# A nanobody against the leucine-responsive regulatory protein

The target is the leucine-responsive regulatory protein of Pseudomonadota, a bacterial transcription regulator.

Target sequence: MMSIDEVDRKLLARLKIDGRASVTTLSGVLGLARGTVQSRLTRLIEARVIKRFTVELNAPEAHDLVCAVMMIEVRGNTANSVQKALQRMPEITSLHRTCGVWDLVVEIETTNLVEFDGILARIRELPGVSNSETCPLLRQIG

Starting nanobody: DVQLQASGGGSVQAGGSLRLSCVASQNVFGNNLAGWYRQVPGSQRERVALIMAKLILYAGSVEGRFTISRDNAKNSIYLQMNNLKPEDSAVYYCRADFKREYWGQGTQVTVSS

Co-folded model of the target and the binder:
Amino acid sequence: MMSIDEVDRKLLARLKIDGRASVTTLSGVLGLARGTVQSRLTRLIEARVIKRFTVELNAPEAHDLVCAVMMIEVRGNTANSVQKALQRMPEITSLHRTCGVWDLVVEIETTNLVEFDGILARIRELPGVSNSETCPLLRQIG
Amino acid sequence: DVQLQASGGGSVQAGGSLRLSCVASQNVFGNNLAGWYRQVPGSQRERVALIMAKLILYAGSVEGRFTISRDNAKNSIYLQMNNLKPEDSAVYYCRADFKREYWGQGTQVTVSS
């Protein structure tokens, strides 16, 4: 991965706010020549520092999803195998190792309660899962 | 450990009503996934109604006739069953999903013609 300097960081920070900012807008906001902005942006894309551009939706269909956070405790020598099994489940949108009482934290996203019921059962049936706690995500506030 | 006690089953004529209750020994329903299932001997257990937070889902065969509800102050969920049909005859089981899957012992519902 190439080095990222302070100019690159400012450019990336602005794009996180406005991914469709034009070169002219970025040039103005950052106080940089247009050529500099263009060459930096091209380099960041080519080096895969910028992986992709995407959209964040506020559509009504997104509000029909059944979402939860699940904390998982695993028996000591099974964490890698449980992690690998979880990574193959498309309903799991995020997976982290943690410290403390829990070993893994996952975010789950399904389209209905039947699918949600099914994924909870599958996770709990994985060899090595000794305990779990599921926290449904109700209304998004921020 | 959590204990679920299902009750309210019985015999009723077609068109009648019953109200099933499921009381938990701990406050496990909250906003967590819970529901009612039923089983006829020799068949797989089928989902009847699910509830989680504000979301409710019914099996197509009972929609409009059955109502699931939750009373967290009493650590309970309920199934109001109206316009019962002979095909609704089964053992009804309640379920709570809190840290693990918990099941009630079942309550028999028998609907005669």

The site on the target includes a helix running from Leu113 to Arg124, strands carrying Val66 to Ala68 and Asn131 to Pro136, and their neighbours. Numbering is sequential along each chain, with no antibody scheme applied. Every structure and every change in binding here is computed, and none is measured in the lab.

All substitutions are in the nanobody, and each mutant is compared with the parent, the best design so far.

## CDR3 and the centre of CDR2

What does Glu101Asp, in CDR3, do for the starting design? It is predicted to be neutral. The model cannot place the nanobody reliably with either acid, so there are no contacts to compare, and the parent stays.

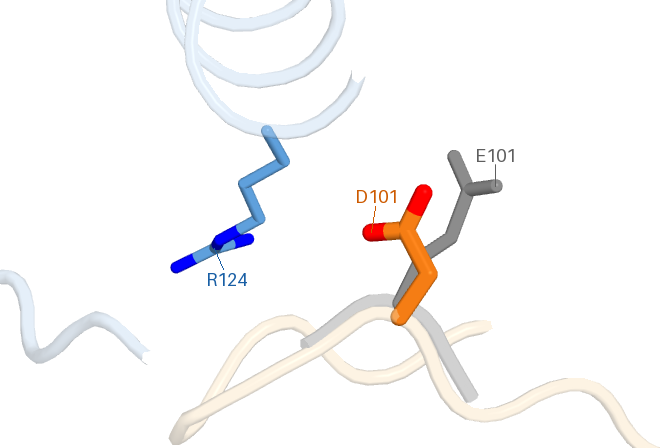
Glu101Asp near the target's Arg124, with the old side chain in gray, the new one in orange and target residues in blue. Dashes in these pictures mark polar contacts in a single prediction; only those that persist from model to model count as bonds in the text.

How about Met52Phe, in CDR2? Computed binding goes up, and this mutant becomes the parent. The nanobody now has a well-defined position, with Phe52 resting on the target's Val66, Ala68, Leu113, Phe116 and Pro136. All of these are hydrophobic, and a rigid ring probably fills the space among them better than flexible methionine.

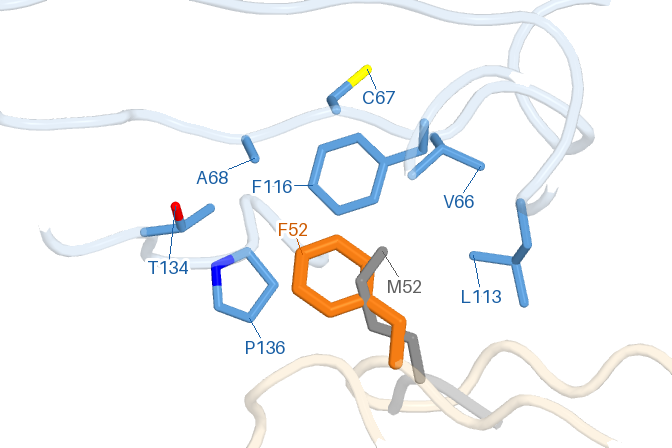
Met52Phe among the target's Val66, Ala68, Leu113, Phe116 and Pro136.

What happens with Asp97Tyr, in CDR3? The mutant is far less likely to bind, by the model, and is dropped. Asp97 forms a salt bridge with the target's Arg124 while lying close to the like-charged Asp117. With tyrosine, no reliable binding mode remains, perhaps because the ring is too bulky for this spot beside the helix.

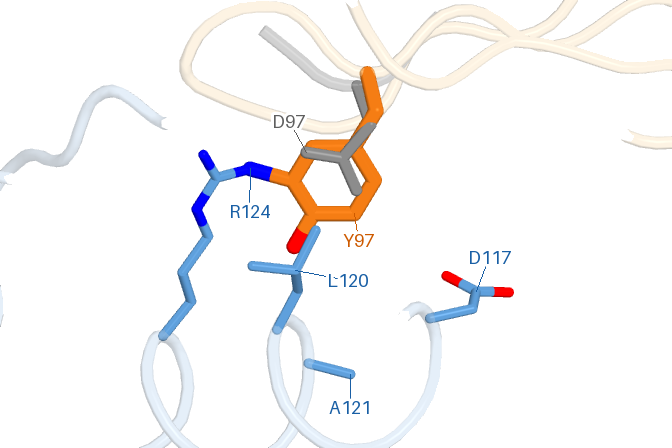
Asp97Tyr beside the target's Asp117, Leu120 and Arg124.

Suppose we combine Leu33Gln, in CDR1, with Phe52Trp? The pair is predicted to diminish binding sharply and is not kept. In the parent, Leu33 lies against the target's Asp117 and Phe52 fills the hydrophobic patch, whereas the mutant finds no settled position. Tryptophan may be too large, or glutamine too polar, and we cannot separate the two.

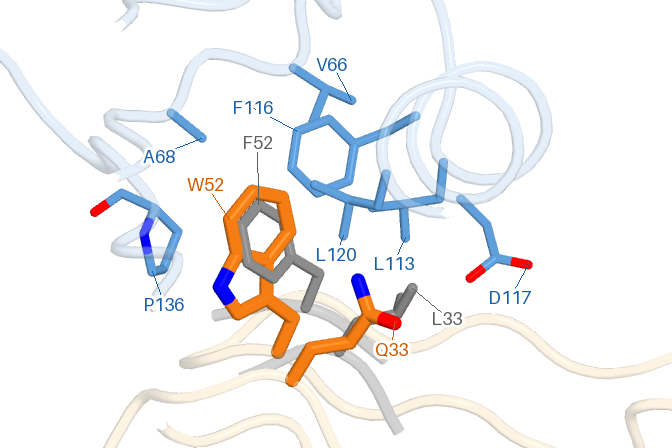
Phe52Trp and Leu33Gln with the target's Val66, Leu113, Phe116, Asp117 and Pro136.

## The flank of CDR2

Where do Leu57Glu, in CDR2, and Lys99Asn, in CDR3, take us? Together they are predicted to be beneficial, and both carry forward. Leu57 leans on the target's Leu113 and Val114. Glu57 instead touches Asn112 and Leu113 and hydrogen-bonds to the Leu113 backbone, a natural fit because the first turn of a helix has unpaired amide groups.

Position 99 only grazes the target before and after, though asparagine removes a positive charge near its Arg124. Either substitution could account for the gain.

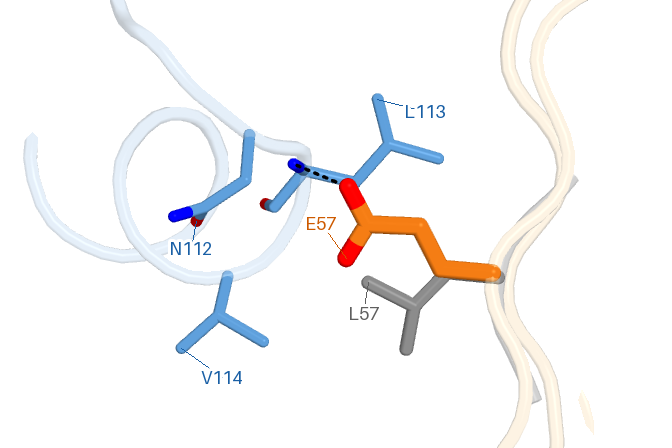
Leu57Glu beside the target's Asn112, Leu113 and Val114.

What does a ring do nearby, with Leu55Phe? Computed binding hardly moves, so leucine stays. Phe55 keeps the contacts with the target's Val66 and Leu113 and adds Asp64 and Leu65, while the nanobody's Phe98 gains a backbone hydrogen bond to the target's Thr134. But Asn31 leaves the target's Pro136 and Glu57 leaves its Asn112, so gains and losses may cancel.

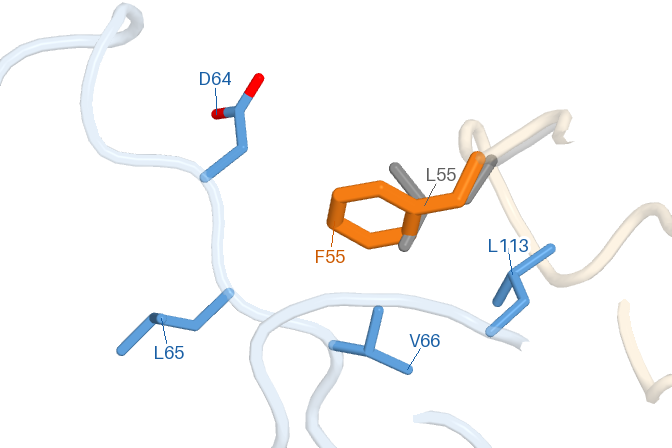
Leu55Phe with the target's Asp64, Leu65, Val66 and Leu113.

And if we make Leu55Gln, Ile56Val and Asp97Val together? The trio is predicted to boost binding and becomes the parent. Gln55 still touches the target's Val66 and adds a hydrogen bond to the Leu65 backbone, which leucine's side chain cannot make. Position 56 just brushes the target's Leu113 either way.

Val97 gives up the salt bridge to the target's Arg124 but also removes the repulsion with Asp117, so that bridge is evidently dispensable. Elsewhere, the nanobody's Leu50 meets the target's Val114, and framework Arg47 loses a salt bridge to Asp117. No single substitution can claim the credit.

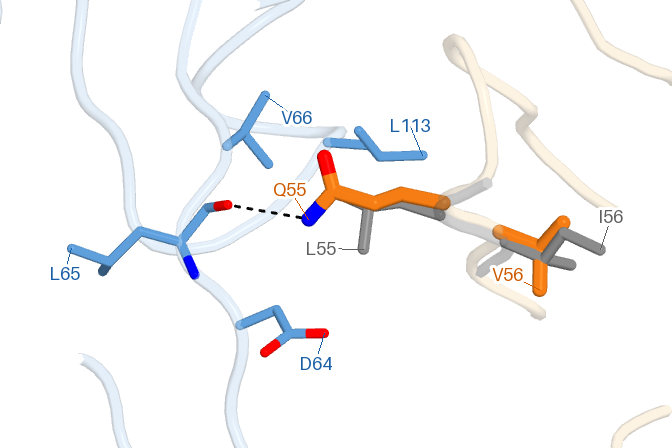
Leu55Gln and Ile56Val near the target's Leu65, Val66 and Leu113.

What comes of Glu57Leu, paired with Phe98Trp in CDR3? The predicted effect is neutral, and neither is adopted. Leu57 trades the hydrogen bond to the target's Leu113 for contact with Val114, and position 98 keeps its backbone hydrogen bond to the target's Arg124 with either ring. Unless the two changes offset each other, position 57 accepts both polar and nonpolar solutions.

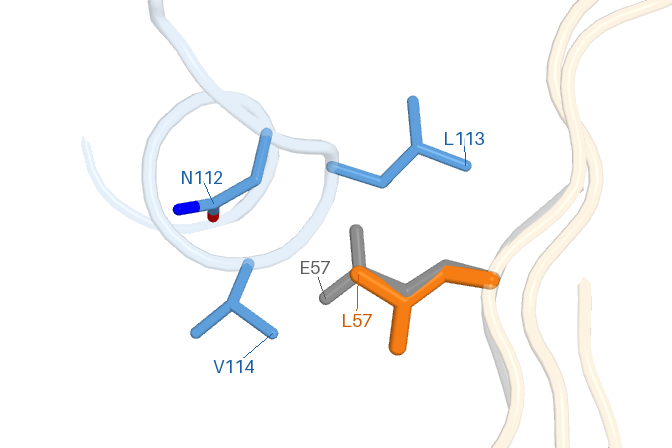
Glu57Leu beside the target's Asn112, Leu113 and Val114.

## CDR1 and CDR2

How does Gly30Glu, in CDR1, fare? The mutant is more likely to bind, by the model, and takes over as parent. Neither residue makes a lasting contact with the target, although the nanobody's Gln55 now also rests on the target's Leu113. The contacts do not really explain this gain, which may come indirectly from loop shape or charge.

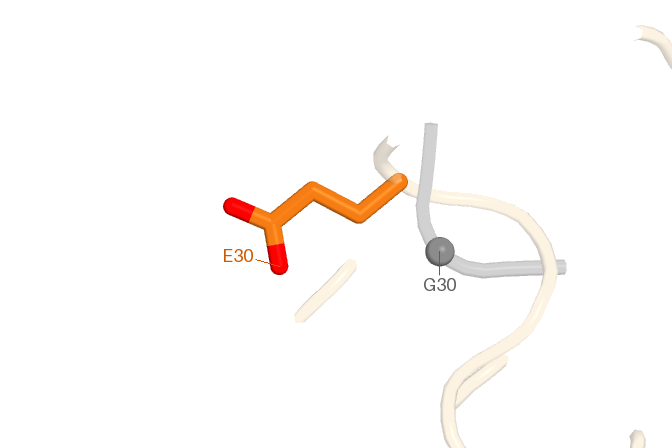
Gly30Glu, with no target residue close enough to be drawn.

What about Ala53Val, Gln55Leu and Asn99Ser? Computed binding goes down, and the parent stands. Val53 extends from the target's Pro136 to Leu138, but the neighbouring Phe52 loses touch with the target's Ala68. Leu55 forfeits the hydrogen bonds that Gln55 makes in this parent to the backbone of the target's His63 and Leu65, and Ser99 remains peripheral. The lost bonds and the disturbed ring are both plausible causes.

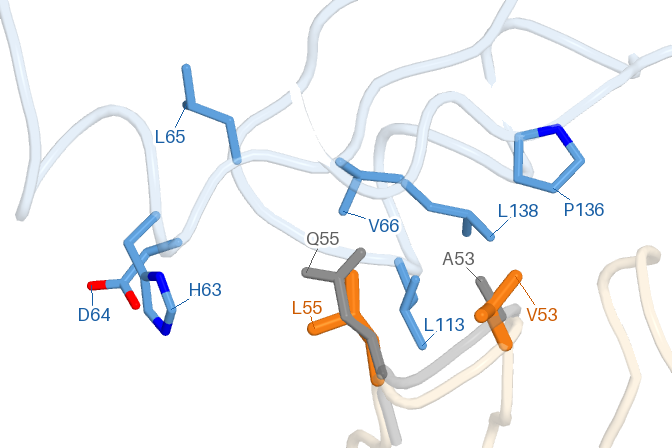
Gln55Leu and Ala53Val with the target's His63, Leu65, Val66, Pro136 and Leu138.

What if two side chains shrink, through Phe52Ala and Gln55Asn? This is predicted to be strongly deleterious, and the mutant is discarded. The model no longer settles on a complex. Alanine would leave the target's hydrophobic patch largely uncovered, and asparagine may be too short to reach the backbone of its His63 and Leu65.

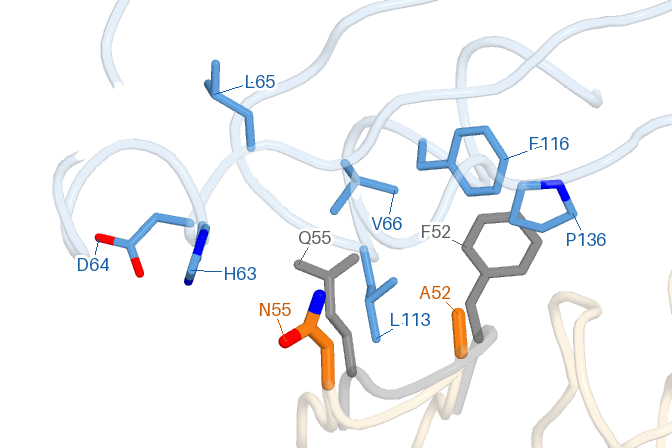
Phe52Ala and Gln55Asn with the target's His63, Leu65, Val66, Leu113, Phe116 and Pro136.

## CDR3 and the charged residues of the helix

How does the interface respond to Asn32Ile, Arg95Tyr and Phe98Tyr? Computed binding falls steeply, so none is kept. Arg95 forms a salt bridge with the target's Asp117, despite sitting near its Arg124. Tyr95 still touches and hydrogen-bonds to Asp117, but without the charge.

Ile32 loses a faint contact with the target's Thr134, and Tyr98 merely skims its Ser132. The nanobody's Glu101 gains a salt bridge to the target's Arg124 but also nears the like-charged Asp117. Losing the Arg95 bridge is the likeliest cause, though it is not isolated.

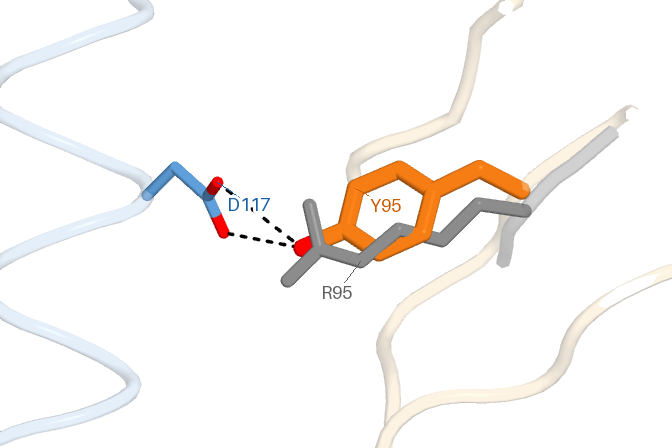
Arg95Tyr beside the target's Asp117.

What does Glu101Asp do in the present parent? It is again predicted to be neutral and is left out. Neither acid holds a steady contact with the target, so shortening the side chain has little to change.

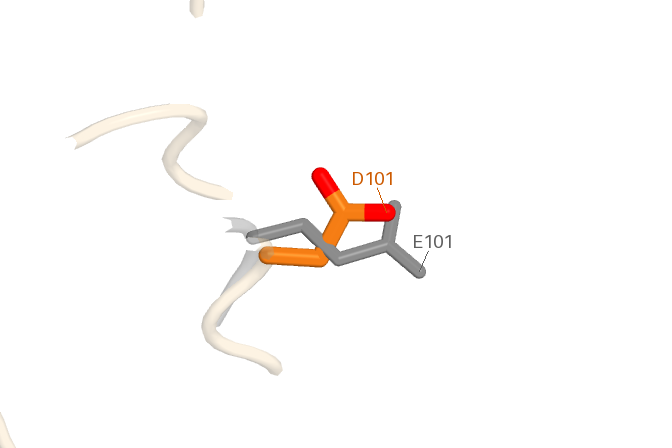
Glu101Asp, with no target residue near enough to be shown.

And when Glu101Asp comes with Phe98Met? The combination is predicted to boost binding, giving a new parent. Where Phe98 now only grazes the target, Met98 makes a backbone hydrogen bond to its Arg124. Asp101 forms a salt bridge with that same arginine, and Asn99 hydrogen-bonds to the target's Asn131.

Since Asp101 alone changes little, methionine appears to matter, either by itself or in partnership with the acid. Its flexibility may let the loop settle closer.

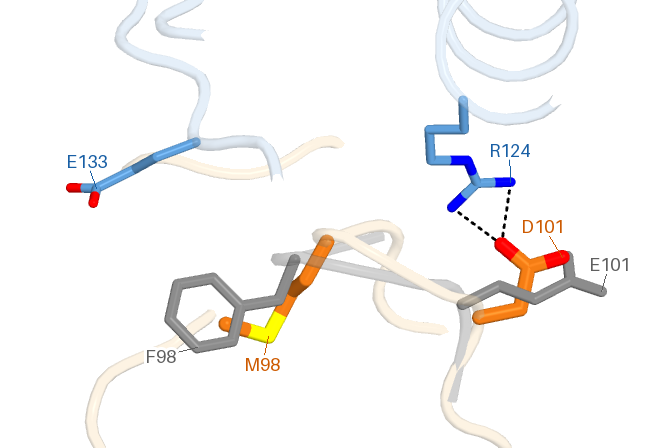
Phe98Met and Glu101Asp with the target's Arg124 and Glu133.

What follows from Phe52Glu, Val97Tyr and Asp101Gln? By the model, this mutant is much less likely to bind, and it is set aside. It has no dependable placement, and each substitution could contribute. Glu52 would put a charge into the target's hydrophobic patch, Tyr97 brings back the bulky ring, and Gln101 cannot form a salt bridge with the target's Arg124.

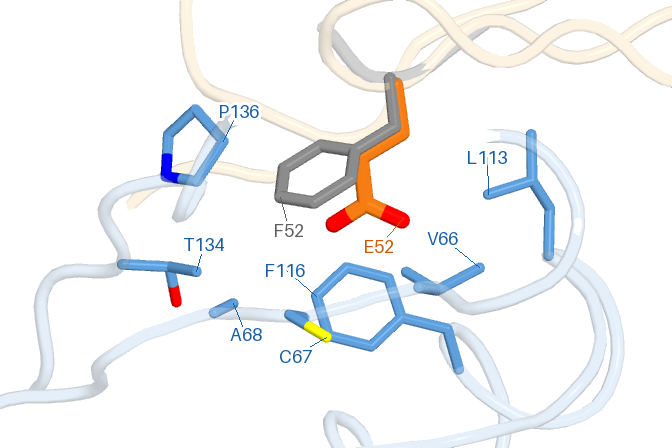
Phe52Glu, with the mutant laid onto the parent's pose, among the target's Val66, Ala68, Leu113, Phe116 and Pro136.

What do Arg95Leu and Val97Ser bring? They are predicted to diminish binding greatly, and the parent is retained. Ser97 hydrogen-bonds to the target's Arg124, which valine barely reaches, but Leu95 loses the salt bridge to the target's Asp117 and finds no lasting contact. Both mutants lacking Arg95 fare badly, which points to that bridge, although both carry other substitutions.

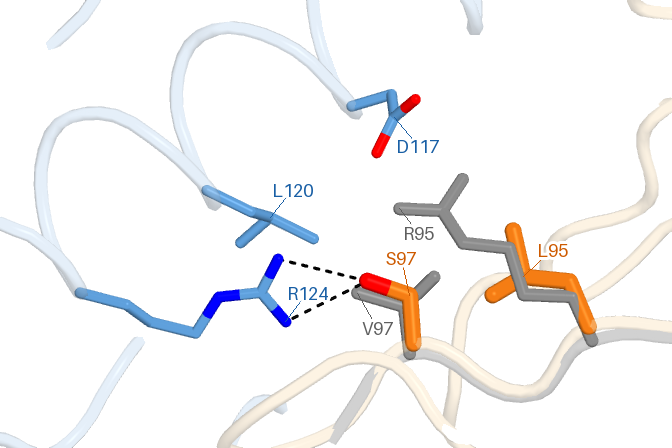
Val97Ser and Arg95Leu with the target's Asp117, Leu120 and Arg124.

## The whole interface

The best design carries Gly30Glu, Met52Phe, Leu55Gln, Ile56Val, Leu57Glu, Asp97Val, Phe98Met, Lys99Asn and Glu101Asp. It is predicted to be far more likely to bind than the start, and its modelled interface is confident.

Its sequence: DVQLQASGGGSVQAGGSLRLSCVASQNVFENNLAGWYRQVPGSQRERVALIFAKQVEYAGSVEGRFTISRDNAKNSIYLQMNNLKPEDSAVYYCRAVMNRDYWGQGTQVTVSS

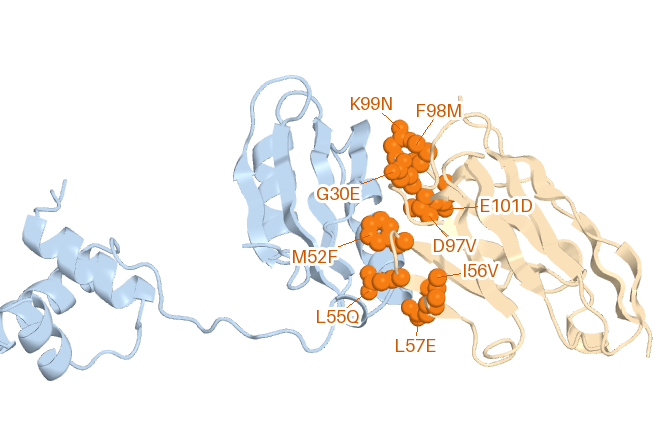
The final complex, with the target in pale blue, the nanobody in pale orange and side chains that differ from the start as orange spheres.

So what does this target want? The predictions favor phenylalanine at nanobody position 52, covering the target's Val66, Ala68, Leu113, Phe116, Thr134 and Pro136. Around it, Leu33 and Leu50 lie on the helix, and a small Ala53 meets the target's Pro136. At the rim, the favored designs use Gln55 and Glu57 to hydrogen-bond to the target's backbone, though leucine at 57 seems tolerable.

In CDR3, the predictions favor complementary charges: Arg95 for the target's Asp117, and Asp101, accompanied by flexible Met98, for its Arg124. Asn99 adds a hydrogen bond to the target's Asn131, and Glu30 helps without a steady contact. They argue against tyrosine at 97 and, with less certainty because those substitutions never come alone, against removing the charge at 95 or putting a tiny, charged or larger side chain at 52.